The site on this target, a post-transcriptional regulator from Bacillaceae, posed a problem of mixed chemistry. One helical stretch was crowded with glutamates and lysines, while another offered leucines and a valine around a histidine. A binder had to cover the greasy patches without stranding charged or polar groups away from water.

Target sequence: MLNEGTRQLRKKVKPAIESKLEEFELMGYGHIKEQEIWEYFEKKKWKKDQEEKLLHQVVNDILTLKAGDIINFMAMESYKNTSFEKENFIEEWKDVLK

Starting minibinder, 91 residues: EEEEEEEEEEEEEELRVKIKLALDRLGIYFTLHFEILEKNGNDKAAKLVKSLRKASDTVLESAEKTSTEDDLEAIVKIVKLMARKLRRAVQ

Every structure and binding outcome described here was computed, not measured. The binder's second helix ran from target Leu26 past Pro15 to Leu55, and its third helix lay against target His56, Asn60 and Leu63. Each mutant of the binder was compared with the reference, the best design up to that point, initially the starting sequence.

## Mutant 1

Glu61Val + Ser62Asn sent predicted binding far below the reference. On the second helix, Glu61 had formed a salt bridge with target Lys12, and Ser62 had hydrogen-bonded to target His56. Valine cannot pair with a charge, and asparagine may have been too long for serine's place, but no reliable complex emerged to show either effect.

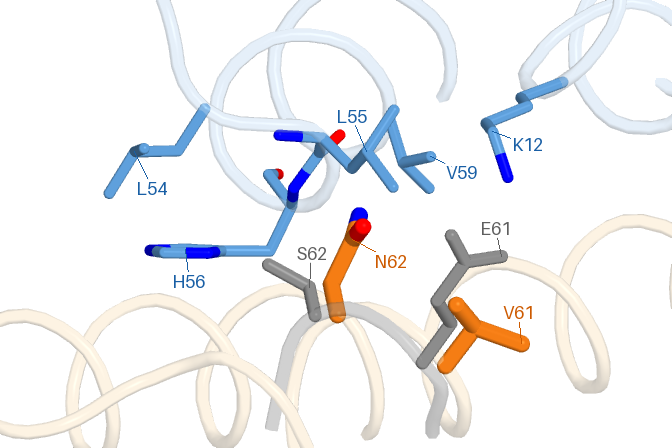
Glu61Val + Ser62Asn overlaid on the reference pose near target Lys12, Leu55 and His56, with old side chains gray, new ones orange and target residues blue. These views use one predicted model apiece and draw its polar contacts as dashes; only those that persist from model to model count as bonds in the text.

## Mutant 2

The Lys44His + Ala55Pro mutant looked like a far worse binder in the predictions, which could not place it with confidence. Lys44 had paired with target Glu25, and Ala55 had rested against target Pro15 and Ala16. Proline lacks the backbone hydrogen that a helix needs, so it may have distorted the second helix, while histidine probably weakened the charge pair.

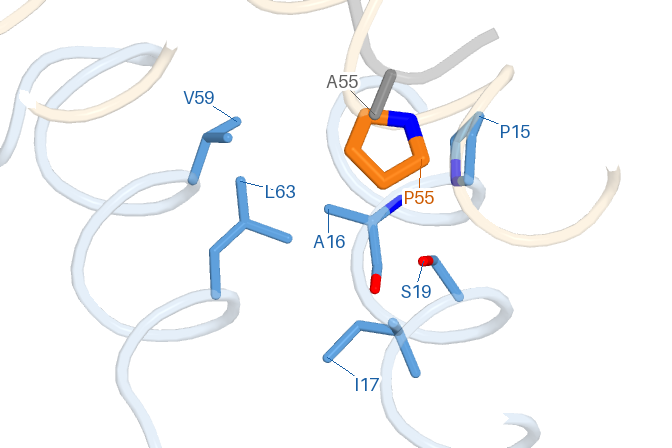
Ala55Pro overlaid on the reference pose beside target Pro15 and Ala16.

## Mutant 3

Lys47Gln + Leu81Ile was expected to weaken binding. Gln47 still lay against target Glu22, but on the third helix Ile81 only grazed target Leu63, where leucine had packed. Binder Leu52 also lost target Leu63, and binder Thr58 and Val59 lost target Val59. Isoleucine branches closer to the backbone than leucine, which may have loosened this hydrophobic cluster.

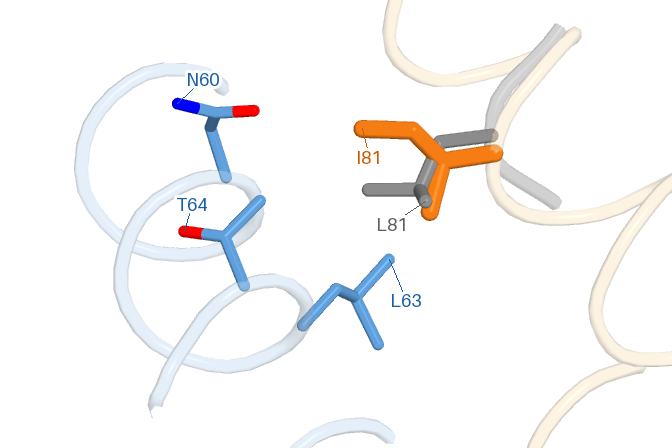
Leu81Ile near target Asn60, Leu63 and Thr64.

## Mutant 4

Against the reference, Asp71Glu + Ile78Lys likely lost heavily on modelled binding, leaving no dependable bound structure. From the third helix, Asp71 had hydrogen-bonded to target His56, and Ile78 had covered target His56 and Asn60. A longer acid could have misaligned the bond, and lysine could have buried an unpaired charge.

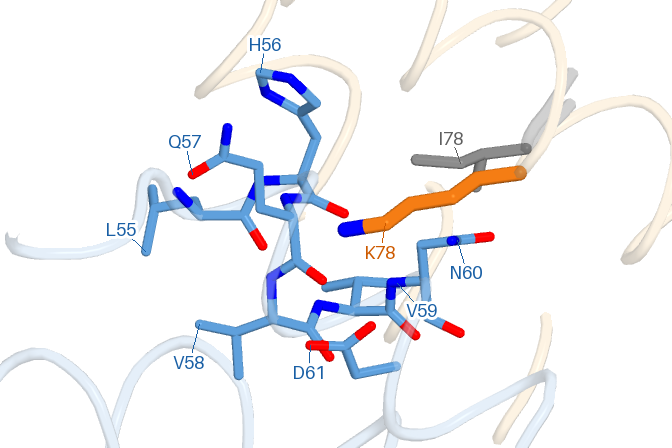
Ile78Lys overlaid on the reference pose near target His56, Val59 and Asn60.

## Mutant 5

Leu52Phe + Glu61Val was strongly unfavorable for predicted binding. Leu52 had fitted against target Ser19 and Leu63, where a rigid ring might have been too bulky, and valine again removed the acid facing target Lys12. With the binder's placement uncertain, neither explanation could be checked.

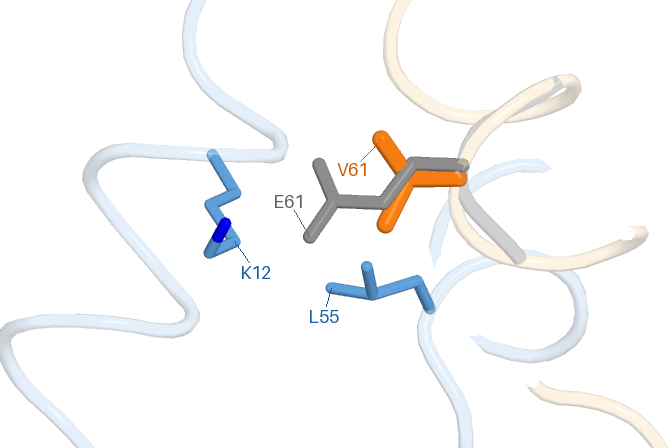
Glu61Val overlaid on the reference pose beside target Lys12 and Leu55.

## Mutant 6

Leu48Glu + Lys85Asn brought computed binding sharply down, with no convincing complex. Leu48 had lain against target Glu22 and Glu23, and Lys85 had formed a salt bridge with the latter. Adding an acid and removing a base beside these glutamates plausibly turned attraction into repulsion.

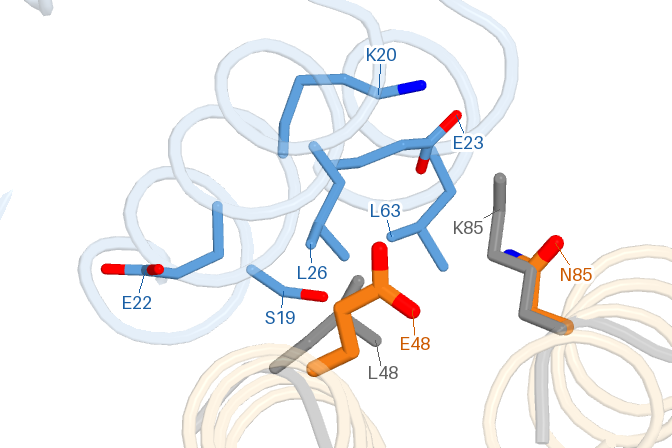
Leu48Glu + Lys85Asn overlaid on the reference pose near target Glu22, Glu23 and Leu63.

## Mutant 7

The Ile78Val + Leu81Asp mutant was modelled as a much poorer binder, and its position on the target was unresolved. Valine shortened the side chain that had met target His56 and Asn60, while aspartate replaced a hydrophobic partner of target Leu63. Taking a carboxylate out of water is costly, and leucine offers it nothing in return.

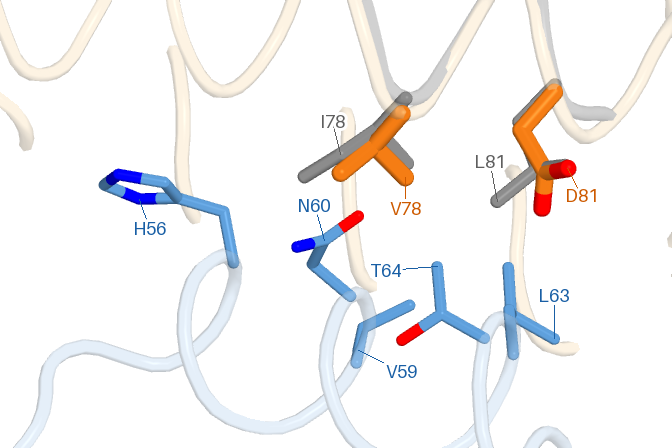
Ile78Val + Leu81Asp overlaid on the reference pose near target His56, Asn60 and Leu63.

## Mutant 8

Ser51Met + Ile78Asp was expected to weaken binding greatly. Ser51 had sat against target Glu18 and Ser19, perhaps with too little room for methionine, and aspartate put a charge where Ile78 had provided nonpolar cover for target His56. No trustworthy new contacts were available.

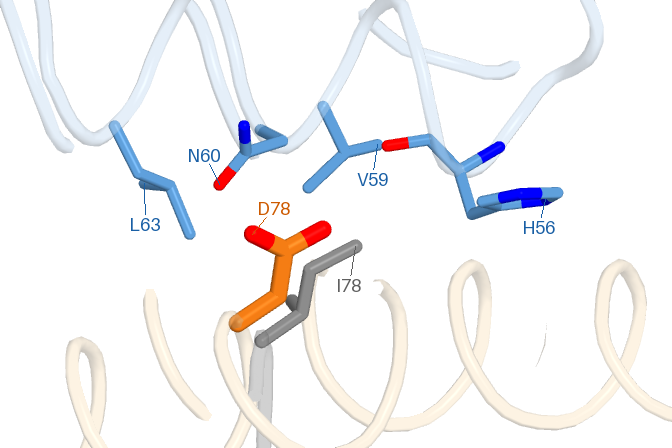
Ile78Asp overlaid on the reference pose near target His56, Val59 and Asn60.

## Mutant 9

Against the reference, Glu61His + Lys85Glu likely lost by a wide margin in predicted binding, and it found no assured fit. Both original residues had made salt bridges, Glu61 with target Lys12 and Lys85 with target Glu23. Although Lys85 had also been near the like charge of target Lys20, reversing it probably just created a new repulsion.

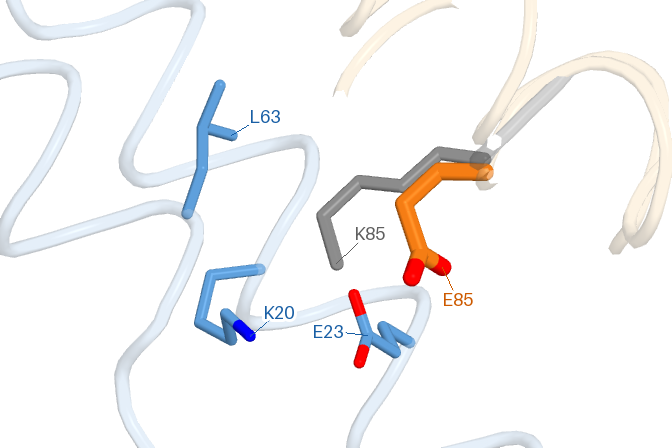
Lys85Glu overlaid on the reference pose near target Lys20, Glu23 and Leu63.

## Mutant 10

Lys44Leu + Lys65Leu was favorable for predicted binding and became the reference. Leu44 gave up the salt bridge to target Glu25 but packed against target Glu22 as well as Glu25 and Leu26. Target Glu22 also gained hydrogen bonds with binder Ser51 and the backbone of binder Leu48.

At the other end of the second helix, Leu65 made no lasting contact, but the positive charge near target Lys12 was gone. Better packing, reduced repulsion or both could have produced the gain.

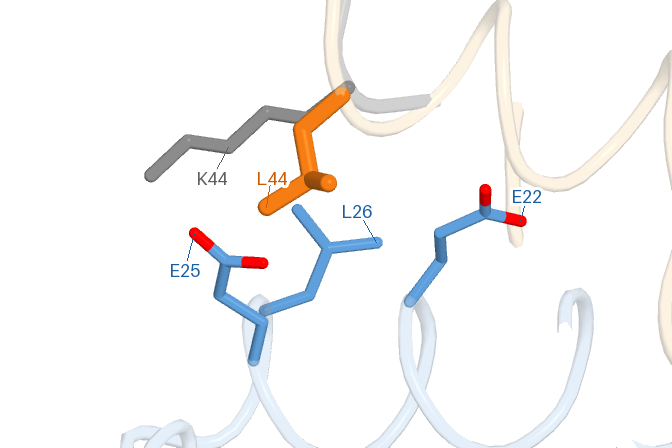
Lys44Leu beside target Glu22, Glu25 and Leu26.

## Mutant 11

Lys47Tyr + Leu48Arg drove predicted binding far below the new reference. Tyr47 kept target Glu22 and reached Leu26, but Arg48 abandoned target Glu22 and Glu23 and only brushed Leu26. Binder Leu44 lost its hold on target Glu22 and Glu25. A new salt bridge from binder Lys54 to target Glu22 apparently could not offset the disturbed packing.

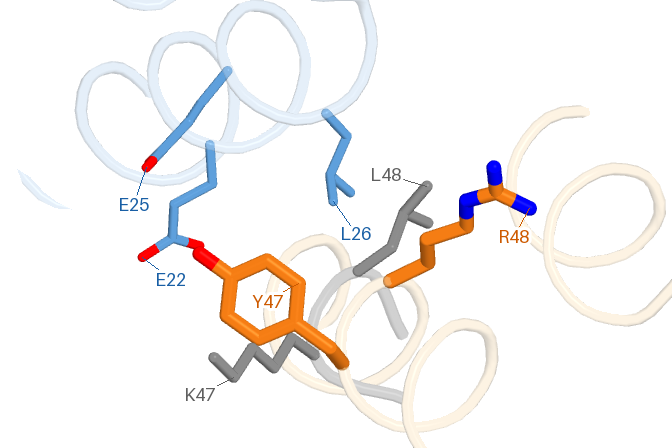
Lys47Tyr + Leu48Arg near target Glu22, Glu25 and Leu26, with the old binder overlaid on the new pose.

## Mutant 12

The Ser51Ala + Glu61Gln mutant looked like a worse binder in the model. Ala51 still met target Glu18 and Ser19 but lacked the hydroxyl for bonding to target Glu22. Neutral Gln61 lost the salt bridge and scarcely reached target Lys12 or Leu55. Each mutation roughly preserved shape while deleting a polar interaction, so either could have mattered.

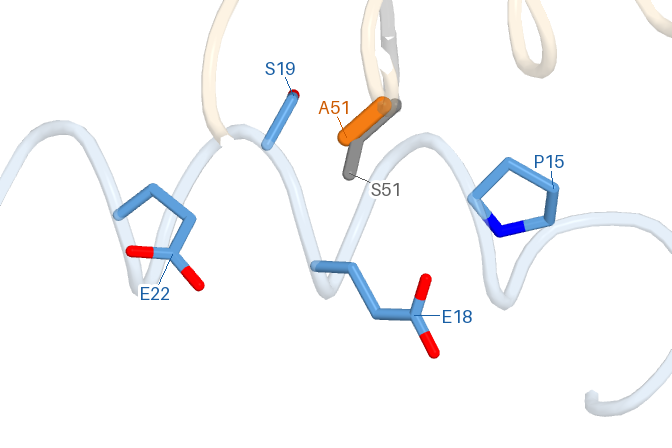
Ser51Ala near target Glu18, Ser19 and Glu22.

## Mutant 13

Leu44Met + Leu81Tyr was expected to weaken binding severely. Met44 retained target Glu25 and Leu26 but lost Glu22, while Tyr81 kept target Leu63 and added Thr64. These modest contact changes did not explain so large a drop.

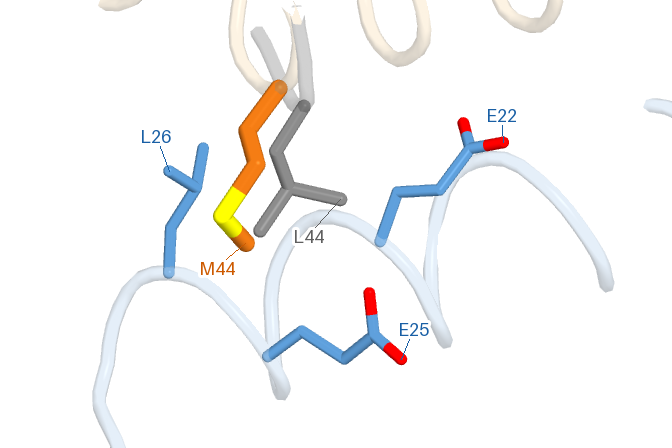
Leu44Met beside target Glu22, Glu25 and Leu26.

## Mutant 14

Against the reference, Ser51Gly + Val59Ile likely lost on computed binding. Binder Ile59 made fuller contact than valine had, meeting target His56 and Val59, but Gly51 lost the hydrogen bond to target Glu22 and most of serine's packing. Glycine's flexibility may also have destabilized the second helix.

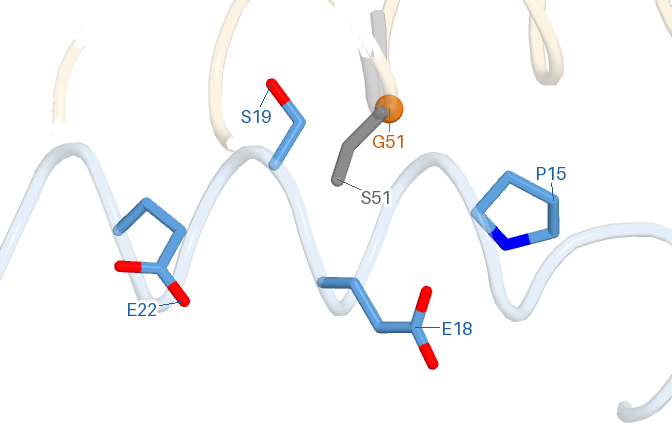
Ser51Gly near target Pro15, Glu18, Ser19 and Glu22.

## Mutant 15

Gly27Asn + Ala55Thr was favorable for modelled binding, and both mutations joined Leu44 and Leu65 in the reference. Where alanine had only packed, Thr55 hydrogen-bonded to the target backbone at Pro15 and Ala16. Binder Leu48 also gained target Ser19 and Leu26, although binder Ser62 lost its hydrogen bonds to target His56.

Position 27, on the first helix, made no persistent target contact before or after. The threonine hydroxyl was thus the more visible explanation, but an effect of Asn27 on the binder's fold could not be excluded.

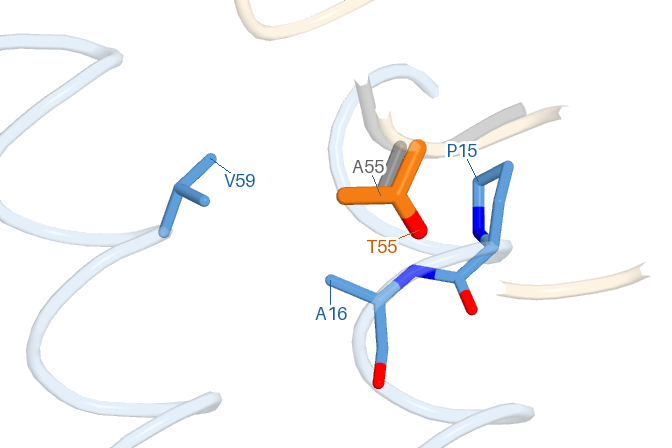
Ala55Thr beside target Pro15, Ala16 and Val59.

## Mutant 16

Leu48Val + Asp71Ser took predicted binding down from this updated reference. Val48 made backbone hydrogen bonds with target Ser19 and Glu22 but no longer packed against target Ser19 or Leu26. Ser71 lost the hydrogen bond to target His56. Both replacements seemed too short for their roles.

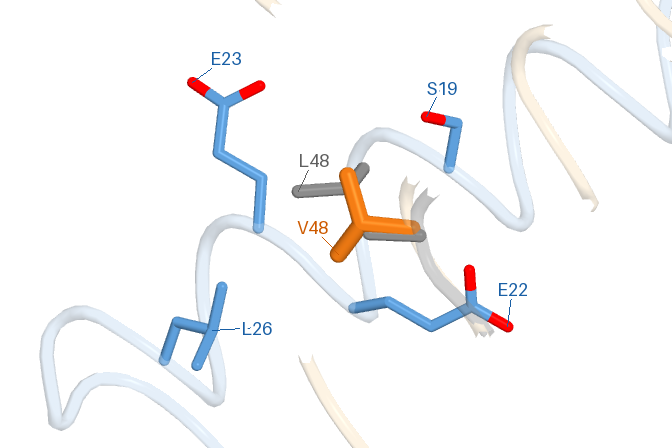
Leu48Val near target Ser19, Glu22 and Leu26, with the old binder overlaid on the new pose.

## Mutant 17

The Ser62Asn + Asp71Asn mutant appeared a poorer binder in the predictions. Asn71 preserved the hydrogen bond to target His56, though a neutral amide may hold histidine less firmly than an acid. Asn62 kept target Leu55 but lost His56, and neighboring binder Glu61 lost target Lys12 and Leu55, salt bridge included. The cost may therefore have extended beyond the mutated residues.

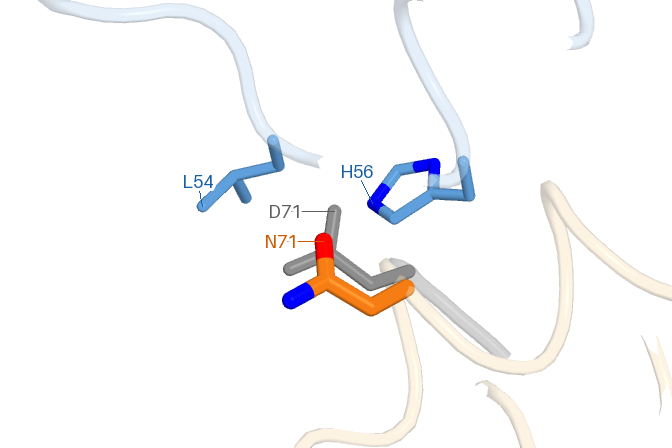
Asp71Asn beside target Leu54 and His56.

## Mutant 18

Leu44Lys + Thr55Phe was expected to weaken binding drastically, and no credible complex was obtained. Lysine at position 44 had been compatible with the starting interface, so suspicion fell mainly on phenylalanine. It removed the hydroxyl and probably crowded target Pro15 and Ala16, though it was never tested alone.

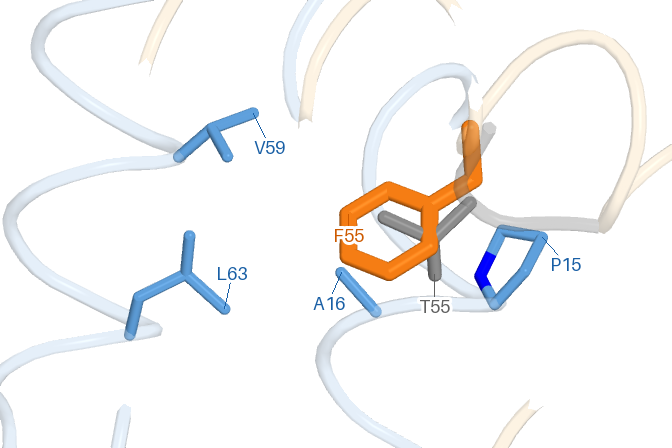
Thr55Phe near target Pro15, Ala16, Val59 and Leu63.

## Mutant 19

Against the reference, Leu48Ile + Ser51Leu likely lost a great deal of predicted binding. Ile48 met target Glu22 and Glu23 but let go of Ser19 and Leu26, and both mutated positions lost their hydrogen bonds to target Glu22. Leu51 still touched target Glu18 and Ser19, yet its bulk may have shifted the helix, since binder Thr55 also lost its bond to target Pro15.

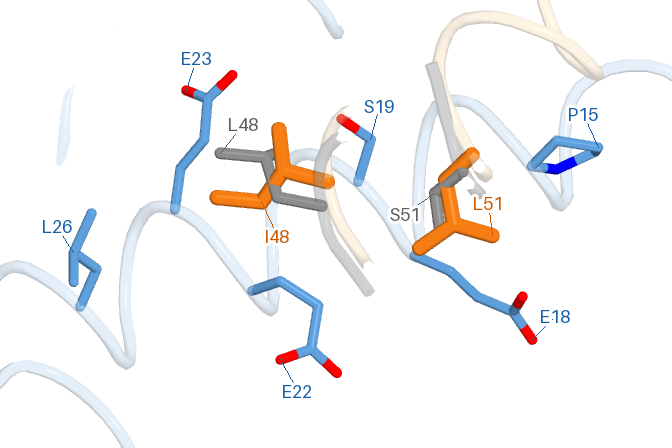
Leu48Ile + Ser51Leu near target Glu18, Ser19, Glu22 and Glu23.

## What the predictions favored

The best design overall carried Gly27Asn + Lys44Leu + Ala55Thr + Lys65Leu. It was predicted to bind better than the start, with a confidently modelled interface.

Final sequence: EEEEEEEEEEEEEELRVKIKLALDRLNIYFTLHFEILEKNGNDLAAKLVKSLRKTSDTVLESAELTSTEDDLEAIVKIVKLMARKLRRAVQ

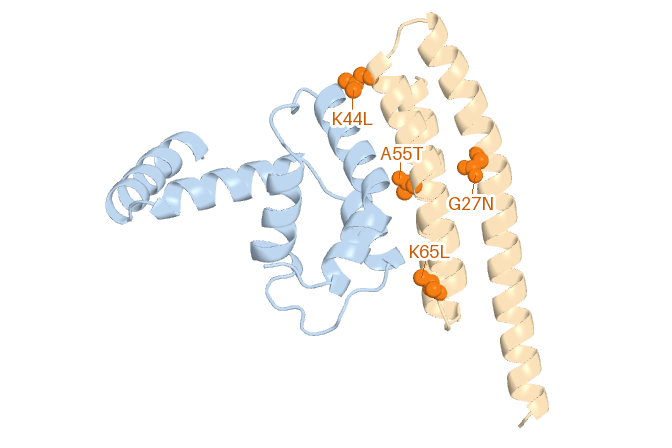
The final complex, with the target pale blue, the binder pale orange and the side chains changed from the start as orange spheres.

Because mutations always came in pairs, preferences at single positions remained inferences. Along the binder's second helix, the predictions favored leucines at 44 and 48 against target Glu22 and Leu26, showing that an acidic surface can still offer nonpolar packing. They favored small hydroxyl side chains farther along, Ser51 for target Glu22 and Thr55 for the target backbone at Pro15 and Ala16. Near target Lys12, they favored an acid at 61 and an uncharged residue at 65.

On the third helix, the preferred set was Asp71 for target His56, hydrophobic Ile78 and Leu81 over target His56, Asn60 and Leu63, and Lys85 opposite target Glu23.

The predictions disfavored mutants with charges at binder positions 48, 78 or 81, bulky groups at 51 or 55, proline or glycine within the second helix, or loss of the charges at 61 and 85. Even mutants with conservative swaps at 48 and 81 fared worse, suggesting that this target selected for side-chain shape as well as hydrophobicity.